Student: The target is an SCP domain-containing protein from Tenacibaculum: MNNYPLKLLVLCCALILTSCSSNETEIVDNNPEMSITVSEKSIESDILTLINNYRVNNGFSSLSKLEVIKSQTNNHTNYMIEKNEVSHDFFYQRKEYLTQNASAVSVAENVAYGYSTAESVVNAWVKSDGHKKNIEGDFTHFDITAEKSVDGKWYFTNIFVKQ

The starting binder is an antibody Fv: VH: QVQLQESGGDLVKPGGSLRLSCAASGFTFSSYRMNWVRQAPGKGLEWLSSINGNGNDINYADSVKGRFTISRDNAKNSLYLQMNSLRAEDTAVYYCARFRPPFSGDDPTGYWGQGTLVTVSS VL: QSALTQPPSASGSPGQSVTISCTGTSSIDSGYNDVSWYQQHPGKAPKLMIYEDSERASGVPDRFSGSKSGNTASLTVSGLQAEDEADYFCSSRLDGGRYVFGGGTKLTVL

Co-folded model of the target and the binder:
């Protein structure tokens, strides 16, 4: 009765059930977004902070994150990487999705490519009248996805929603 | 400095074939969607085809779909247009172009070659 | 089929302003079919003047301005000069990397 190699691995997984991970993970779920410290996400949080600082400094209300927006920014940033170009392709579909799934009454989008820091992309957007209009807009929520392509350059999708 | 140079324009008979080339320099060619646009004598611009940077997304205008084939060779910084089953209405100056992509950190100037003349006539 | 409609001609005297319209089907009314404007002098390649509805290309004087409202984009040339006499084309990117050009407007400087 010595099935230790395989059944012990399975039993160790079962013993892990008593000490895992799932209990502590569920406790942390109260504020999972506040504990994000991974380097691949720091540019995203820095961009959102810089936009909110700009808004408050210019007399606009700060915006809150909304996870359903993140699904759309993620899909579109990955689309742009796959197509090897920045675009607003299929924006109507993203707007329709957010209207139906986030009760959005208005939606705006800023995209970018090739900026290497949060400061550089936000500064570029605020110097552009069309992008600045979106940043200053009458919105309640936003989110962003920034991802690097295989060539090491960042693609950005920032979406604003009014609920 | 960005340069685009078309070549291969010629006089051909209806039903003939021709291959246009566009040599690119001064930018990272593989990072940009490239386009072919034509202009018949005294007429406006007609977009014909585009191909994205890595070549996996290709589009054609209905007027040339099935007859024209866009391709690129990123190792040679070259764009191509294979034109088959040519018709008199294909007579035009053919431009290769890099359109300005939506907001990017790269040069905001769009670039066009000087064009190459294709004449389809008996 | 997507189409961009421009007036075939426009005119103005030196120093005046002229506005050229570019009206699309409902496709440019979706909010982000960005409009570009090109200037073309006879025998020359087109030159980008405006991109993303209102952004001036490098080296373009600020007397050229672009705007878009609903389904109509506009190019305004203020302080009209003789060298502004040219053909002007609007263009839009459609979803998936397709493009369309307007029919063109011949601007005459009187």
């Amino acid at each position: 009765m010595n099935n230790y190699p395989l059944k012990l691995l399975v039993l160790c997984c079962a013993l892990i059930l008593t000490s895992c991970s799932s209990n502590e993970t569920e406790i942390v779920d109260n504020n999972p977004e506040m504990s994000i410290t991974v380097s691949e996400k720091s540019i995203e949080s820095d961009i959102l902070t810089l936009i909110n600082n700009y808004r408050v400094n210019n007399g606009f209300s700060s915006l809150s994150k909304l996870e359903v927006i993140k699904s759309q920014t993620n899909n579109h940033t990955n689309y742009m990487i796959e197509k090897n170009e920045v675009s607003h392709d299929f924006f109507y579909q993203r707007k329709e999705y957010l209207t139906q799934n986030a009760s959005a009454v208005s939606v705006a989008e800023n995209v970018a490519y090739g900026y290497s820091t949060a400061e550089s992309v936000v500064n570029a957007w605020v110097k552009s009248d069309g992008h600045k209009k979106n940043i200053e807009g009458d919105f309640t929520h936003f989110d962003i996805t920034a991802e690097k392509s295989v060539d090491g350059k960042w693609y950005f999708t920032n979406i604003f929603v009014k609920q | 400095q960005v340069q685009l140079q078309e070549s291969g324009g010629d006089l051909v008979k209806p039903g003939g074939s021709l291959r246009l080339s566009c040599a690119a320099s001064g930018f990272t060619f593989s990072s940009y969607r490239m386009n072919w646009v034509r202009q018949a004598p005294g007429k406006g611009l007609e977009w014909l085809s585009s191909i994205n940077g890595n070549g996996n997304d290709i589009n054609y205008a209905d007027s040339v779909k099935g007859r024209f084939t866009i391709s690129r060779d990123n190792a040679k910084n070259s764009l191509y247009l294979q034109m088959n089953s040519l018709r008199a209405e294909d007579t035009a100056v053919y431009y290769c172009a890099r359109f300005r992509p939506p907001f990017s950190g790269d040069d905001p100037t769009g670039y066009w070659g000087q064009g190459t003349l294709v004449t389809v006539s008996s | 089929q997507s189409a961009l409609t421009q007036p075939p001609s426009a005119s103005g005297s030196p120093g005046q302003s002229v506005t050229i319209s570019c009206t699309g089907t409902s496709s440019i009314d979706s909010g982000y079919n960005d409009v570009s404007w090109y200037q073309q002098h006879p025998g020359k390649a087109p030159k980008l003047m405006i991109y993303e509805d209102s952004e001036r290309a490098s080296g373009v004087p600020d007397r050229f301005s672009g705007s878009k409202s609903g389904n109509t984009a506009s190019l305004t040339v203020s302080g009209l000069q003789a060298e502004d006499e040219a053909d002007y084309f609007c263009s839009s990117r459609l979803d998936g990397g397709r493009y369309v050009f307007g029919g063109g407007t011949k601007l005459t400087v009187l």

Where do they meet?

Tutor: Mainly along target residues 83–92, 113–115 and 124–131. Numbering is sequential along each chain; binder residues carry VH or VL, and unlabelled ones are the target's. All structures and binding changes here are computed, not measured in a lab.

Student: How would VH F103N with VL R93E/D95N/G96L change the interaction?

Tutor: It is predicted to weaken it greatly. VH F103 lies against Y115, A124, W125 and H131, whereas asparagine only grazes the target. Reversing VL R93's charge removes salt bridges to E85 and D89, VL N95 loses the hold on F90, and the binder shifts.

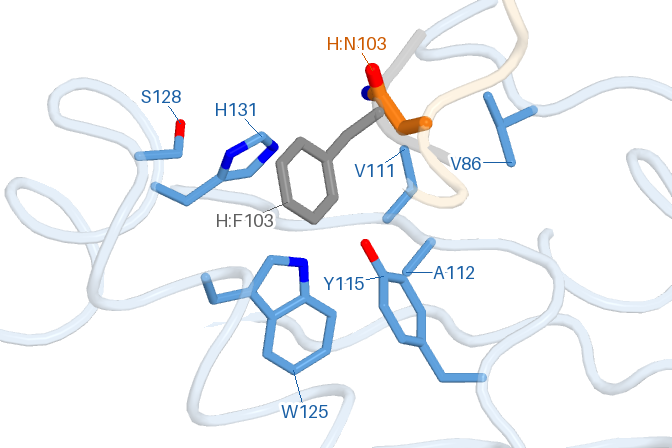
VH F103N near Y115, W125 and H131, with the old side chain gray, the new orange and target residues blue. These views use one predicted model apiece and draw its polar contacts as dashes; a bond that most other predictions lack is treated as absent in the text.

Student: Quick check on VH N54T/D57Y with VL D95R: gain, loss, or wash?

Tutor: A predicted loss. VH Y57 trades a salt bridge with K83 for packing on E82 and K83. Hydrogen bonds from VH N54 to N84 and VL D95 to F90's backbone disappear as the binder moves.

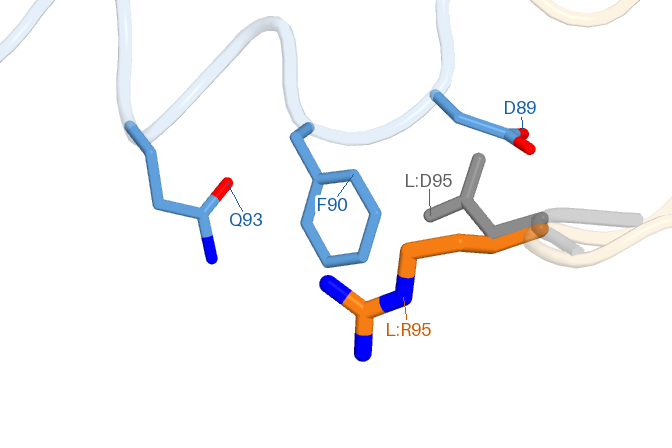
VL D95R near D89 and F90, with the old binder laid onto the new pose.

Student: Should I expect VH N54L/S104G with VL D34I/G96E to leave binding intact?

Tutor: Expect a large change for the worse. The variant cannot be placed reliably, so its contacts are unknown. VL G96's backbone bonds to D89 in the current lead, and glutamate there might repel that acid.

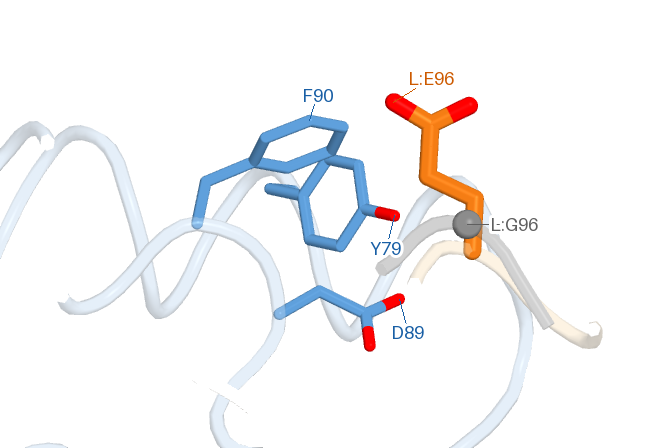
VL G96E near D89 and F90, laid onto the earlier pose.

Student: Should the VH N56D/P102E/F103A variant bind worse than the current lead?

Tutor: Yes, far worse in the prediction, with no dependable placement. VH P102 normally rests on V86 and S87, beside the buried-looking ring of VH F103. Removing that ring is a plausible cause, though this round doesn't isolate it.

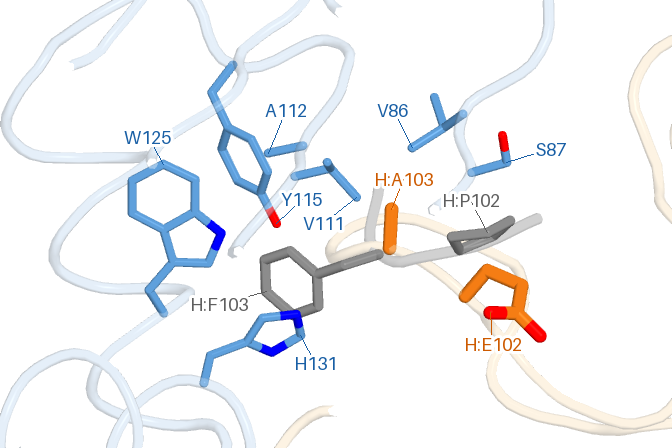
VH P102E/F103A near V86, S87, Y115 and W125.

Student: How does VH R33L/P102R/F103Y with VL G97T affect recognition?

Tutor: Predicted recognition suffers badly, and the binding geometry is uncertain. Leucine cannot replace VH R33's salt bridge to E85, and the larger side chains at VH 102 and 103 may crowd the site.

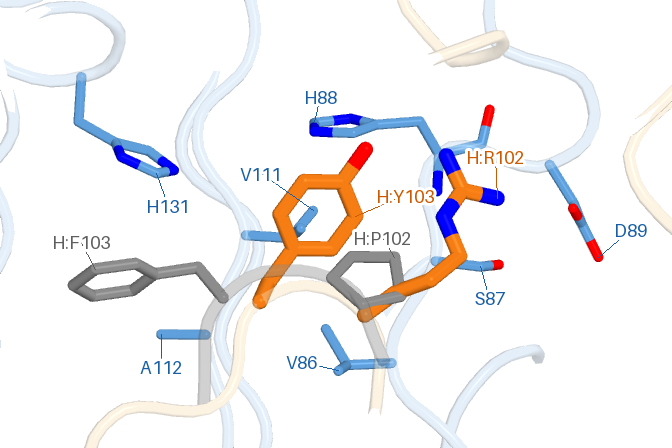
VH P102R/F103Y near V86, H88 and H131, laid onto the earlier pose.

Student: What would VL Y32R/E55T/D95V/G96D do to the interaction?

Tutor: It is expected to weaken it sharply, and no trustworthy arrangement emerges. The edits replace VL Y32, which lies against H88, F91 and E109, and VL E55, which bonds to S128. They also put another acid near D89. Any of these could contribute.

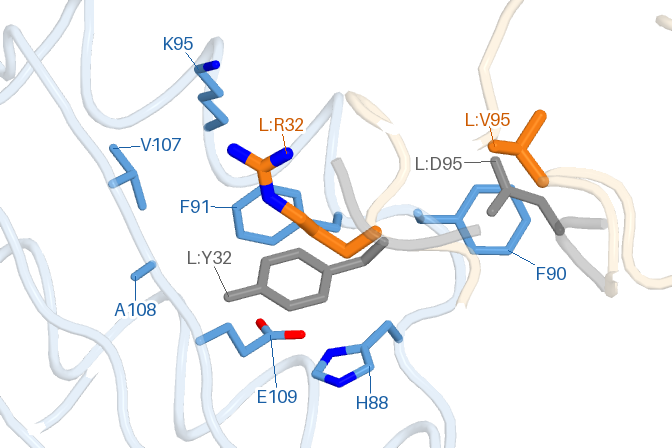
VL Y32R/D95V near H88, F90, F91 and E109, laid onto the earlier pose.

Student: VH R100P/G105A with VL I28G: gain, loss, or wash?

Tutor: A predicted gain, making this the current lead. VH A105 keeps glycine's backbone hydrogen bond with Y113 and adds packing against G114 and Y115. Its methyl may fill a small gap, although the other two edits, without lasting target contacts, could help by shaping their loops.

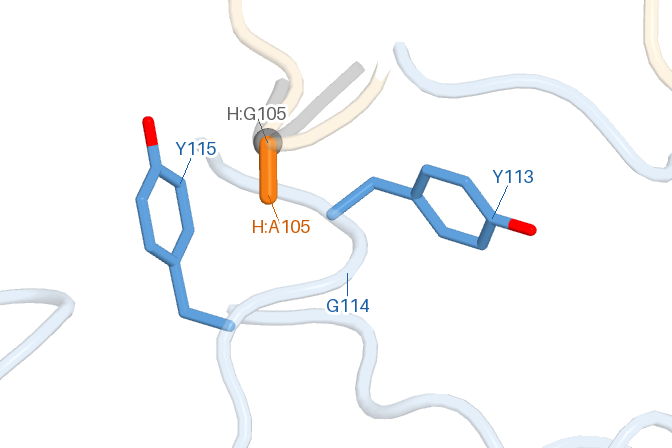
VH G105A beside Y113, G114 and Y115.

Student: Would VH D57T/P102E/A105G leave binding intact, or change it?

Tutor: Predicted binding stays about the same, so the current lead stands. The K83 salt bridge and alanine's packing go, while VH E102 keeps proline's contacts with V86 and S87 and adds a hydrogen bond to H88. These effects may cancel.

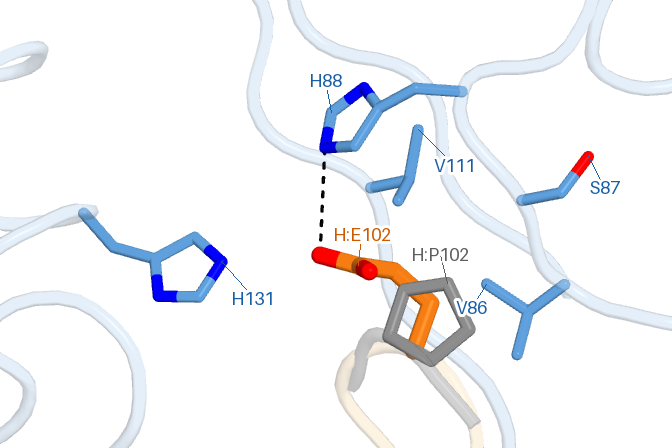
VH P102E near V86, S87 and H88.

Student: Should VH N56R/D57Y/T109G with VL S30D bind worse than the current lead?

Tutor: No, it is predicted to bind better, and all four edits carry forward. VH R56 replaces a hydrogen bond to E82's backbone with a salt bridge to its side chain. VH Y57 gives up the K83 salt bridge, but bonds to E82 and lies against both. The other two edits make little or no contact. Since VH D57Y also appears in a losing round, its value may depend on its neighbours.

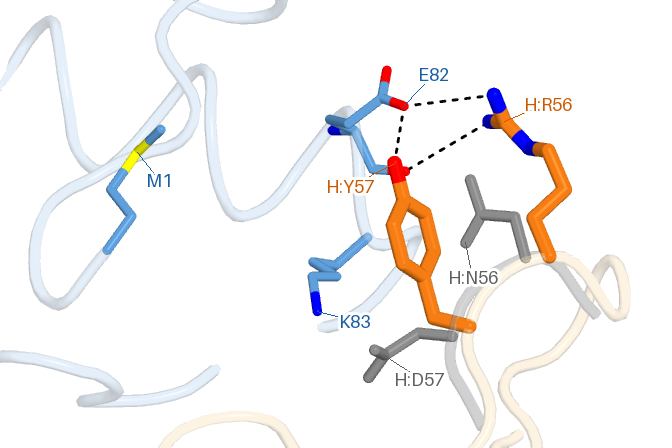
VH N56R/D57Y beside E82 and K83.

Student: Help me understand the effect of VH P108N on recognition.

Tutor: Modelled recognition improves, and this becomes the current lead. Neither residue contacts the target consistently, and VH P101 even loses its packing on V86, so contacts don't explain it. Removing proline may let the loop settle more comfortably.

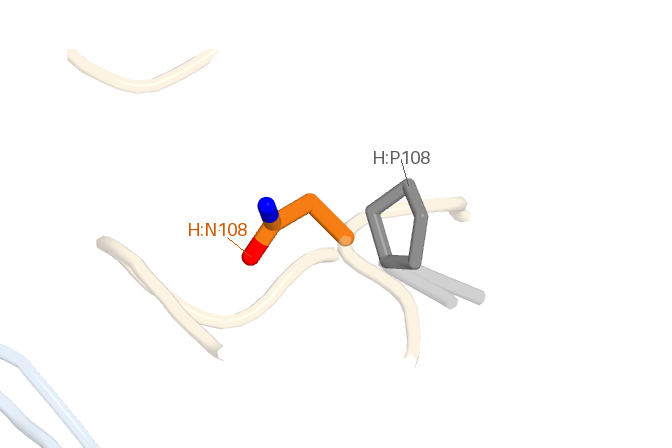
VH P108N, with no target residue close enough to draw.

Student: How would VH S104T with VL S27Y/G97S change the interaction?

Tutor: It would weaken it greatly, by prediction. Glancing contacts become closer: VH T104 engages Y113 and Y115, and VL Y27 rests on Y92. But VH P102 loses H88 and V111, and VL E52 loses its hydrogen bond to H88, which may outweigh those additions.

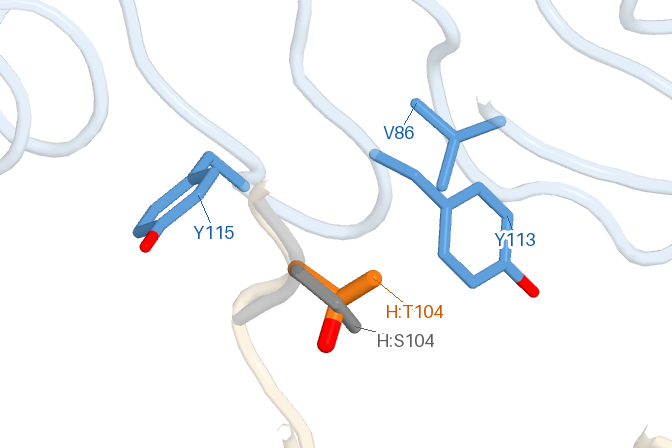
VH S104T near V86, Y113 and Y115.

Student: Is VH D106F a gain, a loss, or a wash?

Tutor: A computed wash, so it isn't kept. Aspartate's salt bridge with K153 gives way to ring packing against Y113, G114 and K153, apparently an even trade.

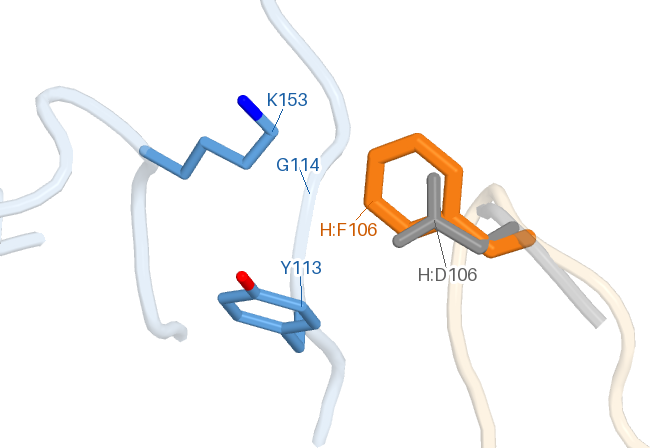
VH D106F beside Y113, G114 and K153.

Student: Should I expect VH R56K/Y57Q with VL S27R/G96N to change binding?

Tutor: Yes, expect it to worsen. VH K56 keeps the charge but loses the E82 salt bridge, perhaps through shorter reach, and VH Q57 retains only K83. VL N96 adds packing on F90, but VH P102 and VL E52 again lose their H88 contacts.

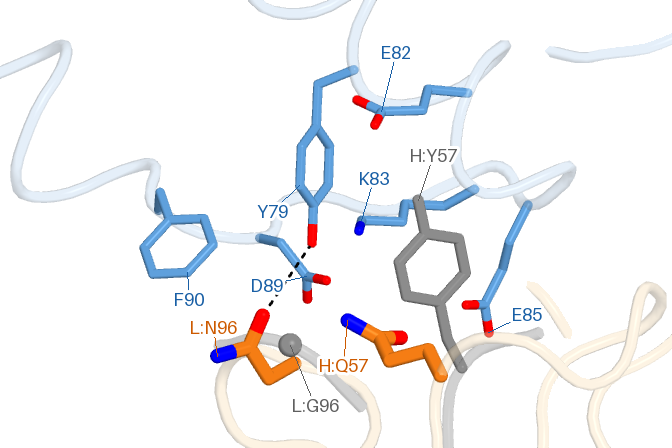
VH Y57Q and VL G96N near E82, K83, D89 and F90.

Student: Would VH D106N with VL G28E/R93P bind worse than the current lead?

Tutor: Yes, it is predicted to. VH N106 loses the K153 salt bridge, and VL P93 loses those to E85 and D89. Those same H88 contacts also go. Losing arginine between two acids seems costly, though the edits aren't separated.

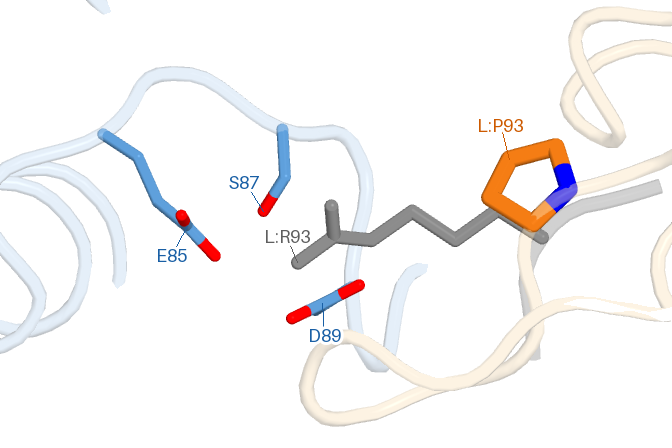
VL R93P near E85, S87 and D89.

Student: What happens to recognition with VH N52D/Y57T/F103A?

Tutor: Predicted recognition suffers. VH A103 keeps A112 and the backbone bond to Y113, but lacks the ring's reach to Y115, W125 and H131. VH T57 lets go of E82, and VH D52 loses the bond to K83's backbone. VL R93's salt bridges vanish too, so the cause may be shared.

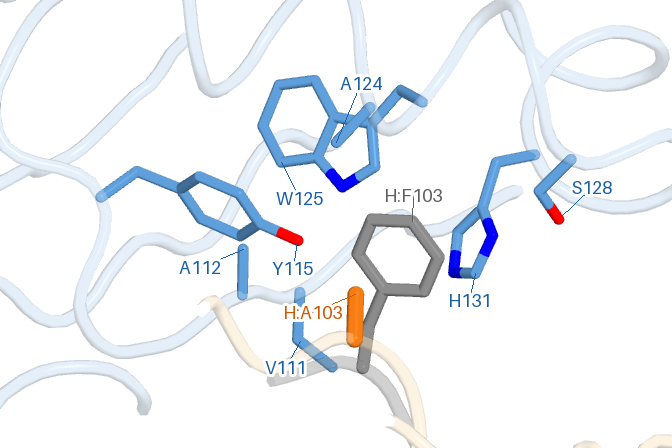
VH F103A near A112, Y115, W125 and H131.

Student: Which design comes out best overall?

Tutor: The one carrying VH N56R/D57Y/R100P/G105A/P108N/T109G and VL I28G/S30D. It has a confidently modelled interface and is predicted to bind far better than the start: VH: QVQLQESGGDLVKPGGSLRLSCAASGFTFSSYRMNWVRQAPGKGLEWLSSINGNGRYINYADSVKGRFTISRDNAKNSLYLQMNSLRAEDTAVYYCARFPPPFSADDNGGYWGQGTLVTVSS VL: QSALTQPPSASGSPGQSVTISCTGTSSGDDGYNDVSWYQQHPGKAPKLMIYEDSERASGVPDRFSGSKSGNTASLTVSGLQAEDEADYFCSSRLDGGRYVFGGGTKLTVL

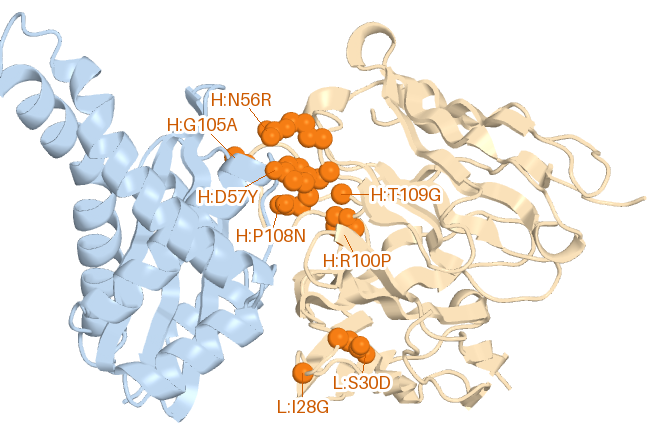
The final complex, with the target pale blue, the binder pale orange and side chains changed from the start as orange spheres.

Student: So what does this target want from a binder?

Tutor: The predictions favor phenylalanine at VH 103, against the largely aromatic patch of Y115, W125 and H131. Every variant replacing it fares worse, though always alongside other edits. Nearby, they favor a small residue at VH 105, bonding to Y113 through its backbone, and asparagine over proline at VH 108.

The target's acids appear to suit arginine: VH R33 at E85, VH R56 at E82 with VH Y57 alongside, and VL R93 between E85 and D89. Hydrogen bonds from VL E52 to H88, VL E55 to S128, VL D95 to F90 and VL G96 to D89 extend the interface. VH 106 accepts aspartate or phenylalanine, and VH 102 tolerates glutamate in one combination.

The predictions argue against removing those arginines or the central ring, placing an acid at VL 96, or adding contacts elsewhere at the expense of those around H88.